Scientist: How does this antibody Fv sit on its target, a bacterial DUF7660 domain-containing protein?

Target: MNLQDQIGEIDSKERLADLVAALLDDLVRNPQEWENVSLEGFLAAMEAWIRDMDGYYKNAGQPIPDMPTWRTLADILLAARVYE

Starting design: VH: QVQLVQSGAEVKKPGASVKVSCKASGYTFIIRAINWMRQAPGQGLEWMGWIYPRISGTTYADKFQGRVTFTLDTSISTAYMELSRLRSDDTAVYYCARKPDGGGGSGGTFAIWGQGTLVTVSS VL: DVVMTQSPLSLPVTLGQPASISCRSSQSAAQYLGNPLLHWYLQKPGQSPQLLIYLVSNRDSGVPDRFSGSGSGTDFTLKISRVEAEDVGVYYCMQARGGLRTFGQGTKLEIK

A model of the two together, with the target as the first chain:
């Protein structure tokens, strides 16, 4: 199940906090859905995705962010679950 | 341009070990995982595991756990796969691979492959 | 353990006709920003495998638009709208889940 579908559009700090709570709950209940379950692995994946992220937005037909938004932070967190 | 160049073919006897190298070029070696696959003659592809240089993290497929070891020499941008206690059914072409640059793909998106290394295990 | 089952295992096709390959998984793939980690590879005779489709439906660079992928959950399909001689080879689906990668058995496509 897509965690974003559970939280809706992330356009505020409150919705981002709800996403982080949902990620914590998902890690506890569904660790098999995650590639990166350790803190070290998650941070390494976050770094790699942040370095690569312009390509994701370009391929998705979305504007490349020039400033982070609440959605940008959500995308980073969701990608870091599985990015290698 | 990004390349993965593997060591040459090997002939081994049962019970020996083999160490296949995969030399990377054209990118920042430490930030990309190297995955290892093999293919026995006339058979399908089989994933053996991966190593992520940034954290020296490894994952091995259950079938190979205890017999395979992935290592690195970051000074020469090279990954190694060592398979021990070889059997005749380990005869295969061994491949290294990695994902493309950019955020379009993720786990298992192997766009860049080495040329393959034939390992023959025979008595 | 994830089991990936491809159907058919052998696929003879007349040049210019469509082809369809099914991939079924015993467990759902992990998801990358809403997209299942499900990919397709082609291995042409005598060559290393090459990436064809990634994240269910995205063609790799240089892959003709006659190739398309679709599916969700545990059921995925690769389609070729018009088979050409250069499409001969073995097609593999593969998924990622829990840090593991599992290939299907392969589908050998031949021109009859």
């Amino acid at each position: 199940m897509n965690l974003q579908d559970q939280i809706g559009e992330i356009d505020s700090k409150e919705r981002l906090a709800d996403l982080v709570a949902a990620l914590l709950d998902d890690l506890v209940r569904n660790p098999q859905e995650w590639e990166n379950v350790s803190l070290e692995g998650f941070l390494a994946a976050m770094e790699a995705w942040i370095r690569d992220m312009d390509g994701y937005y370009k391929n998705a037909g979305q504007p490349i962010p020039d400033m982070p938004t609440w959605r940008t932070l959500a995308d980073i967190l969701l990608a870091a679950r599985v990015y290698e | 341009q990004v390349q993965l160049v593997q060591s040459g073919a090997e002939v081994k006897k049962p019970g020996a070990s083999v160490k296949v190298s995969c030399k990377a070029s054209g990118y920042t070696f430490i930030i990309r995982a190297i995955n290892w696959m093999r293919q026995a003659p006339g058979q399908g592809l089989e994933w053996m595991g991966w190593i992520y240089p940034r954290i020296s993290g490894t994952t091995y497929a259950d079938k190979f756990q205890g017999r395979v070891t992935f290592t690195l020499d970051t000074s020469i941008s090279t990954a190694y796969m060592e398979l021990s206690r070889l059997r005749s059914d380990d005869t295969a072409v061994y491949y290294c691979a990695r994902k493309p640059d950019g955020g379009g793909g993720s786990g298992g998106t192997f766009a860049i492959w080495g040329q393959g290394t034939l390992v023959t295990v025979s008595s | 353990d994830v089991v990936m089952t491809q159907s058919p295992l052998s696929l003879p096709v007349t040049l210019g006709q469509p082809a369809s390959i099914s991939c079924r998984s015993s467990q759902s793939a992990a998801q990358y920003l809403g997209n299942p980690l499900l990919h397709w590879y082609l291995q042409k005779p005598g060559q290393s495998p090459q990436l064809l489709i990634y994240l269910v439906s995205n063609r790799d660079s240089g892959v003709p638009d006659r190739f398309s992928g679709s599916g969700s959950g545990t059921d995925f399909t690769l389609k070729i709208s018009r088979v050409e001689a250069e499409d001969v080879g073995v097609y593999y689906c593969m998924q990622a889940r829990g840090g593991l990668r599992t290939f299907g058995q392969g589908t050998k496509l031949e021109i009859k």

Colleague: All structures and binding effects here are computed, not measured. Numbering is sequential along each chain, with HC and LC marking the antibody's heavy and light chains. LC Tyr32 and Leu33 cover a hydrophobic patch around target Trp49 and Tyr56. Basic residues from both chains form salt bridges with target Glu33, Glu35, Glu47, Asp52 and Glu84.

Scientist: What does LC Leu33→Phe do in the opening round?

Colleague: Leucine rests against target Trp49, Tyr56, Asp75, Leu78 and Ala79. The variant is predicted to bind better and becomes the incumbent. Phenylalanine keeps most of these neighbours and reaches target Ile7, probably filling the patch more fully.

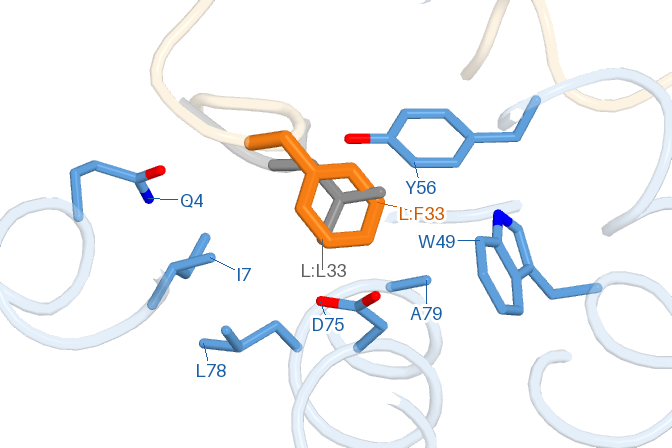
LC Leu33→Phe near target Ile7, Trp49 and Tyr56, with the old side chain gray, the new orange and the target blue. These views use one predicted model apiece and draw its polar contacts as dashes; the text counts only contacts that most of the models share.

Scientist: And LC Ala30→Asn?

Colleague: Alanine grazes target Glu33, Glu35 and Val82. Predicted binding is essentially unchanged, so alanine stays. Asparagine hydrogen-bonds to the backbone of target Gln32 and Glu33, perhaps only repaying the cost of shedding water.

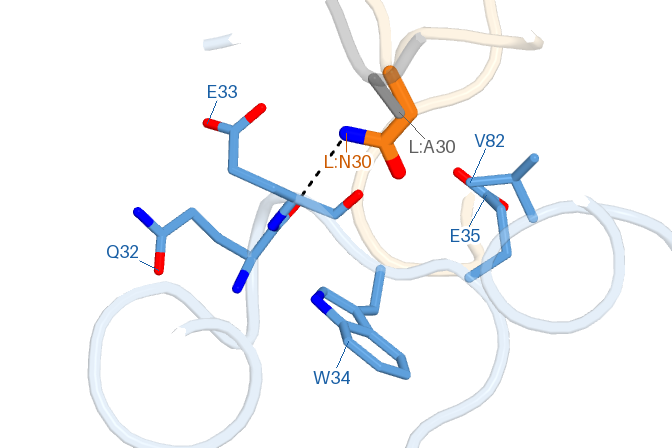
LC Ala30→Asn with target Gln32 and Glu33.

Scientist: What about LC Gly99→Asn?

Colleague: Glycine's backbone hydrogen-bonds to target Glu35. The variant is predicted to bind similarly and is set aside. That bond and some LC Tyr32 packing disappear, while HC Lys99 gains a possibly compensating bond to target Glu84's backbone.

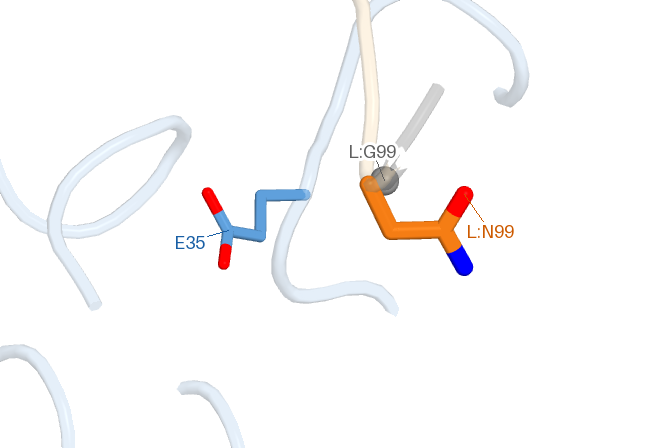
LC Gly99→Asn with target Glu35.

Scientist: How does HC Asn35→Tyr fare?

Colleague: Asparagine hydrogen-bonds to target Glu84. Predicted binding holds level, and the incumbent stands. Tyrosine bonds to the same partner, apparently an even exchange.

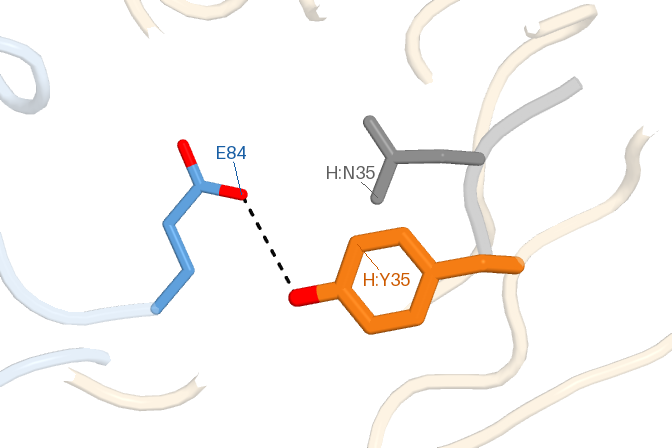
HC Asn35→Tyr beside target Glu84.

Scientist: And LC Gly98→Tyr?

Colleague: This glycine uses its backbone to bond to target Gln32 and Glu35. With predicted binding about the same, it stays. Tyrosine trades those hydrogen bonds for packing against target Gln32, Trp34 and Glu35, and the effects may cancel.

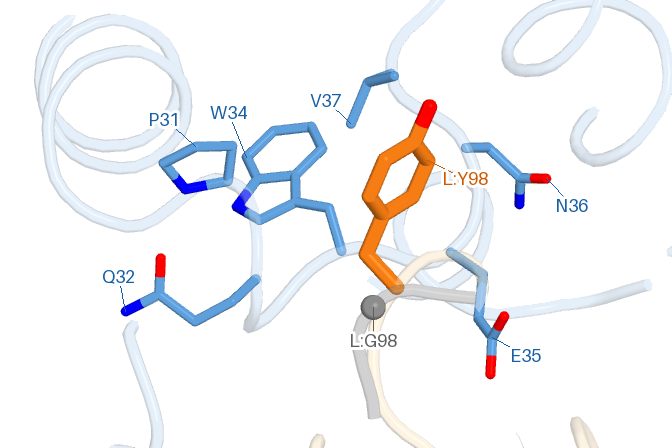
LC Gly98→Tyr with target Gln32, Trp34 and Glu35.

Scientist: What happens with LC Tyr32→Ile?

Colleague: Tyrosine lies among target Trp49, Tyr56, Val82 and Tyr83, hydrogen-bonding to Trp49. The variant is predicted to bind worse and is dropped. Isoleucine retains hydrophobic contacts but loses that bond and the contact with Tyr56, while LC Arg101 loses its salt bridge to target Glu35. The missing hydroxyl probably contributes.

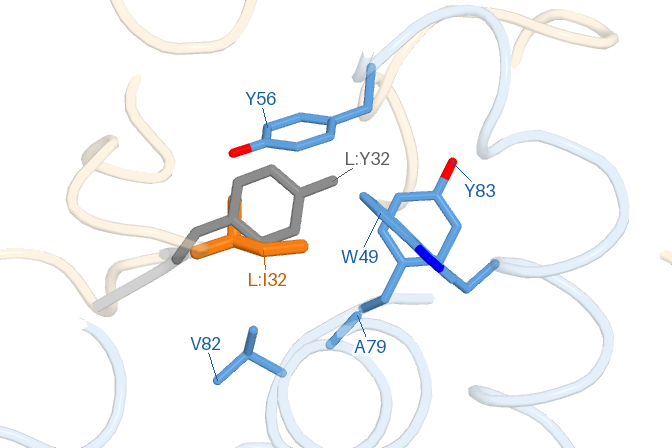
LC Tyr32→Ile among target Trp49, Tyr56 and Tyr83.

Scientist: And HC Arg54→His?

Colleague: Arginine forms a salt bridge with target Glu47, though it lies near the like-charged target Arg51. Predicted binding is reduced, so arginine remains. Histidine makes only a hydrogen bond to Glu47, suggesting that the charge pair outweighs the nearby repulsion.

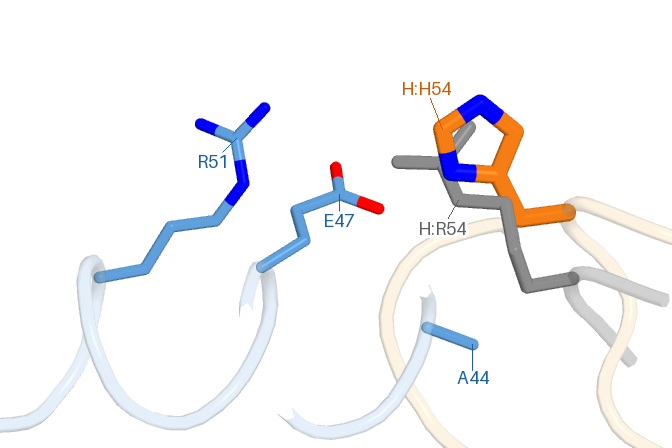
HC Arg54→His with target Glu47 and Arg51.

Scientist: What of LC Gln31→Asn?

Colleague: Glutamine only brushes target Arg81 and Val82. The variant is predicted to bind far worse and is discarded. The complex cannot be modelled reliably, and such faint original contacts don't explain the loss.

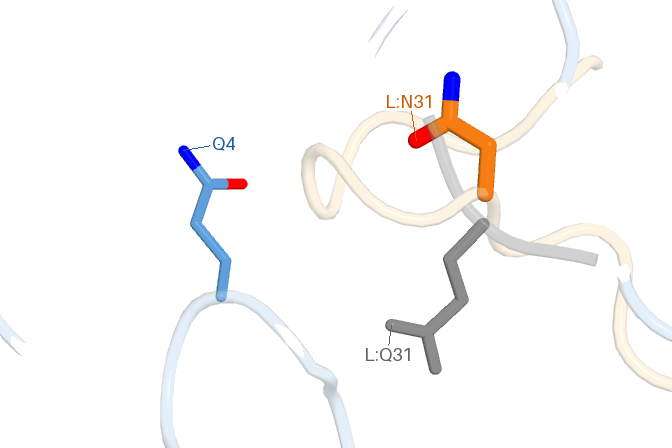
LC Gln31→Asn with target Gln4.

Scientist: How about LC Tyr32→Met?

Colleague: This replaces the ring that sits in the hydrophobic patch and bonds to target Trp49. Predicted binding is sharply reduced, so tyrosine stays. No dependable placement emerges, but flexible methionine plausibly cannot supply the same anchor.

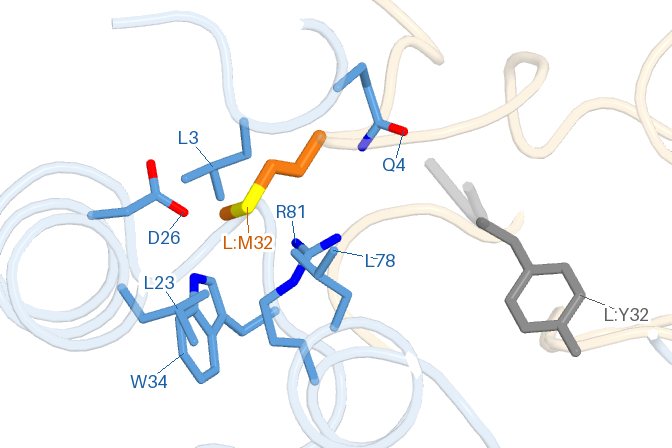
LC Tyr32→Met, laid onto the earlier design's pose, with target Trp34, Leu78 and Arg81.

Scientist: And LC Tyr32→Phe?

Colleague: This removes only the hydroxyl, which bonds to target Trp49. The variant is predicted to bind far worse and is dropped. Phenylalanine keeps all the ring's packing partners and adds target Ala79, so the hydrogen bond looks important. All three replacements lack the hydroxyl, though the contacts don't explain why isoleucine suffers least.

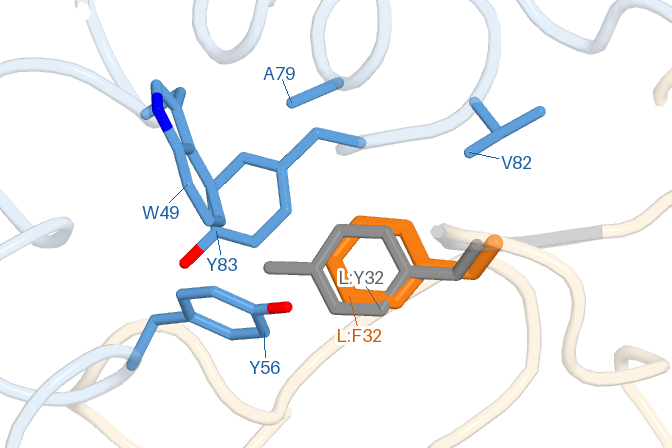
LC Tyr32→Phe among target Trp49, Tyr56 and Ala79.

Scientist: What does HC Gly108→Ser do?

Colleague: Glycine's backbone hydrogen-bonds to target Glu84. Predicted binding hardly moves, leaving the incumbent in place. Serine preserves that bond, which presumably needs no help from a side chain.

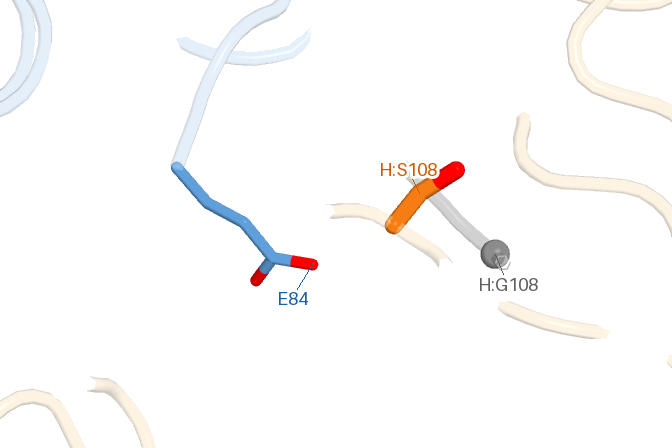
HC Gly108→Ser beside target Glu84.

Scientist: And LC Gly99→Lys?

Colleague: Again, glycine offers a backbone bond to target Glu35. Predicted binding is about unchanged, and the mutation isn't kept. Lysine leans against Glu35 and bonds to its backbone without forming a salt bridge. LC Gly98 loses its own bond there, perhaps offsetting any gain.

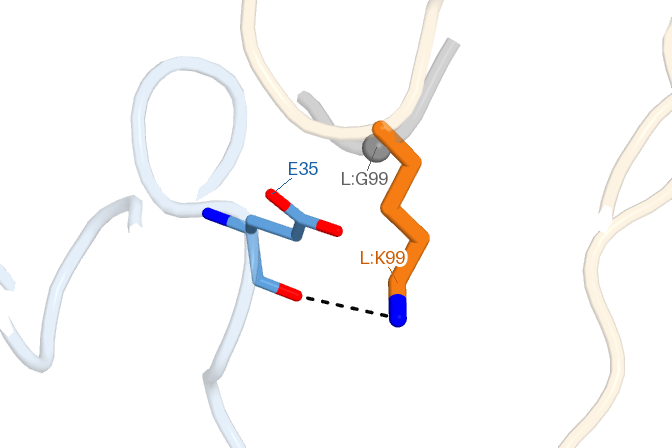
LC Gly99→Lys beside target Glu35.

Scientist: What comes of HC Gly103→Tyr?

Colleague: Glycine shares a backbone-to-backbone hydrogen bond with target Asp52. The two designs are predicted to bind about equally, so the incumbent remains. Tyrosine instead lies against target Gly55, Tyr56 and Asn59, seemingly another even trade.

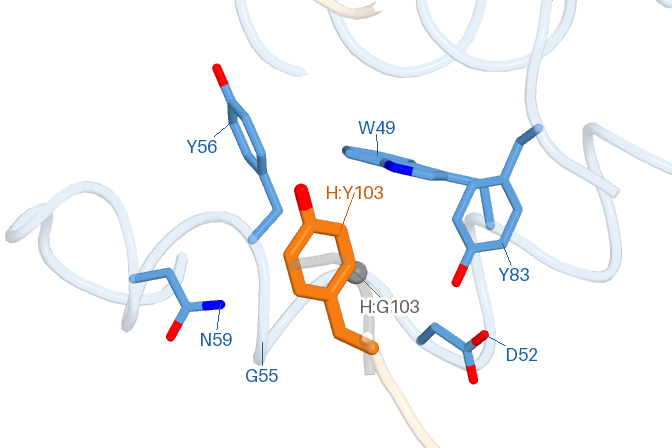
HC Gly103→Tyr with target Asp52, Gly55, Tyr56 and Asn59.

Scientist: How does LC Gln31→Glu fare?

Colleague: Glutamine skims target Arg81 and Val82. Predicted binding is effectively unchanged, and glutamine stays. Glutamate makes the same faint contacts. Since it matches glutamine's length and asparagine is shorter, length may matter more than charge here.

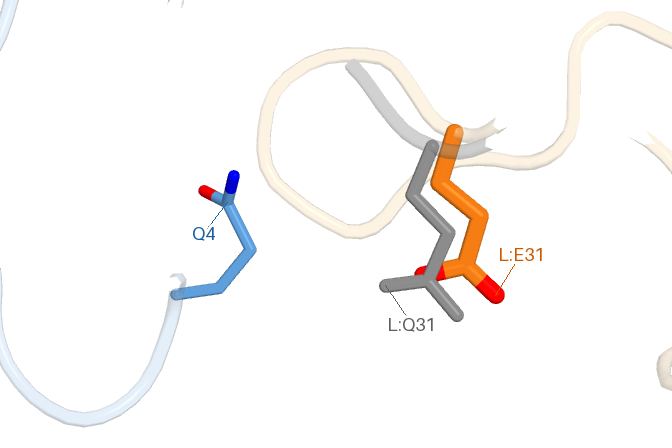
LC Gln31→Glu with target Gln4.

Scientist: And HC Tyr52→Arg?

Colleague: Tyrosine rests on target Ala44. Predicted binding is greatly improved, making this the incumbent. Arginine lies along target Ala44 and Ala45 and hydrogen-bonds to target Asn36 and the backbone of Tyr83. Its long stem probably preserves the packing while its guanidinium tip, a versatile hydrogen-bond donor, engages partners that tyrosine misses.

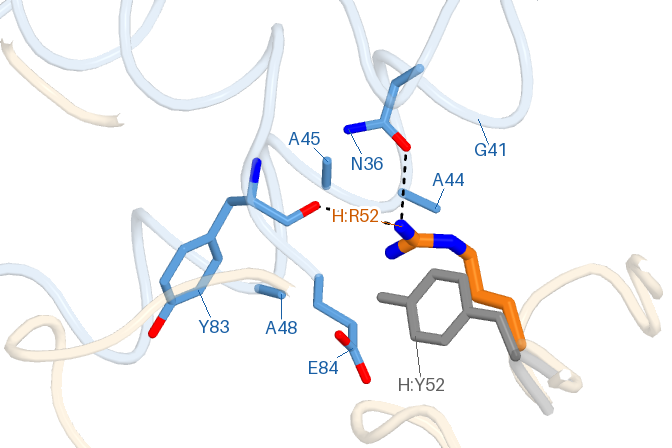
HC Tyr52→Arg with target Asn36, Ala44, Ala45 and Tyr83.

Scientist: What about HC Gly107→Ala?

Colleague: Glycine has only glancing contact with target Val82 and Glu84. Predicted binding stays level with the new incumbent, so glycine is retained. Alanine meets target Tyr83, and nearby bonds rearrange, with HC Lys99 switching its salt bridge from target Asp52 to Glu84. Gains and losses appear to balance.

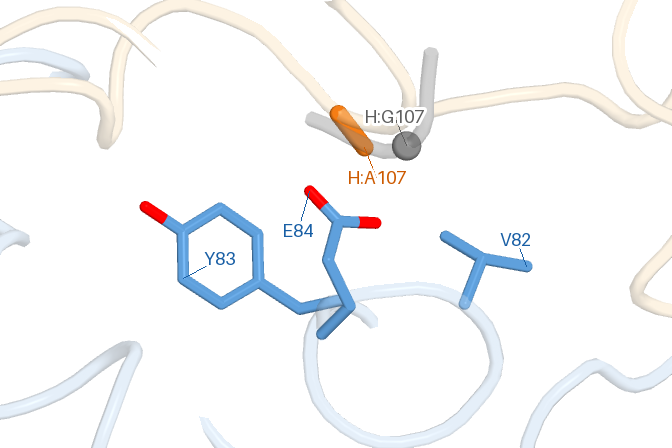
HC Gly107→Ala, with the old binder laid onto the new pose, beside target Val82, Tyr83 and Glu84.

Scientist: Which design comes out best overall?

Colleague: The one carrying LC Leu33→Phe/HC Tyr52→Arg. It is predicted to bind far better than the start, with moderate confidence in the modelled interface.

Its sequence: VH: QVQLVQSGAEVKKPGASVKVSCKASGYTFIIRAINWMRQAPGQGLEWMGWIRPRISGTTYADKFQGRVTFTLDTSISTAYMELSRLRSDDTAVYYCARKPDGGGGSGGTFAIWGQGTLVTVSS VL: DVVMTQSPLSLPVTLGQPASISCRSSQSAAQYFGNPLLHWYLQKPGQSPQLLIYLVSNRDSGVPDRFSGSGSGTDFTLKISRVEAEDVGVYYCMQARGGLRTFGQGTKLEIK

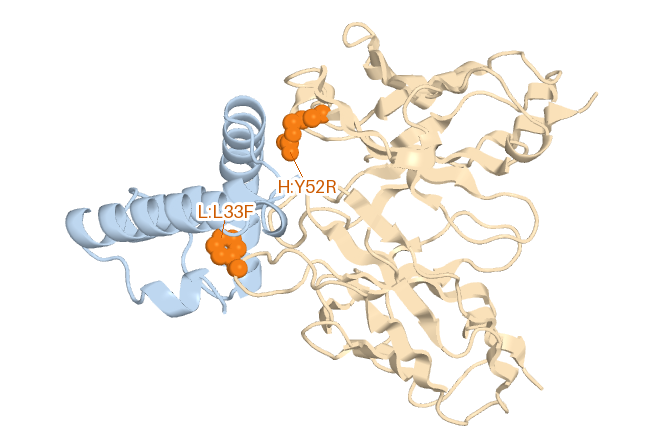
The final complex, with the target pale blue, the binder pale orange and the side chains of LC Phe33 and HC Arg52 as orange spheres.

Scientist: So what does this target want from a binder?

Colleague: The predictions favor two aromatics on the patch around target Trp49 and Tyr56: LC Phe33 for bulk, and LC Tyr32 for its ring and hydroxyl together. They also favor HC Arg52, which combines packing with hydrogen bonds, and HC Arg54 opposite target Glu47. Further salt bridges, modelled but not probed by mutation, join HC Arg32 and Lys99 to target Asp52, and LC Arg101 to target Glu35 and Glu84.

They argue against removing the LC Tyr32 hydroxyl, shortening LC Gln31 to asparagine or exchanging HC Arg54 for histidine. Adding side chains at the loop glycines tried brings no predicted gain, so a new contact is best weighed against the ones it displaces.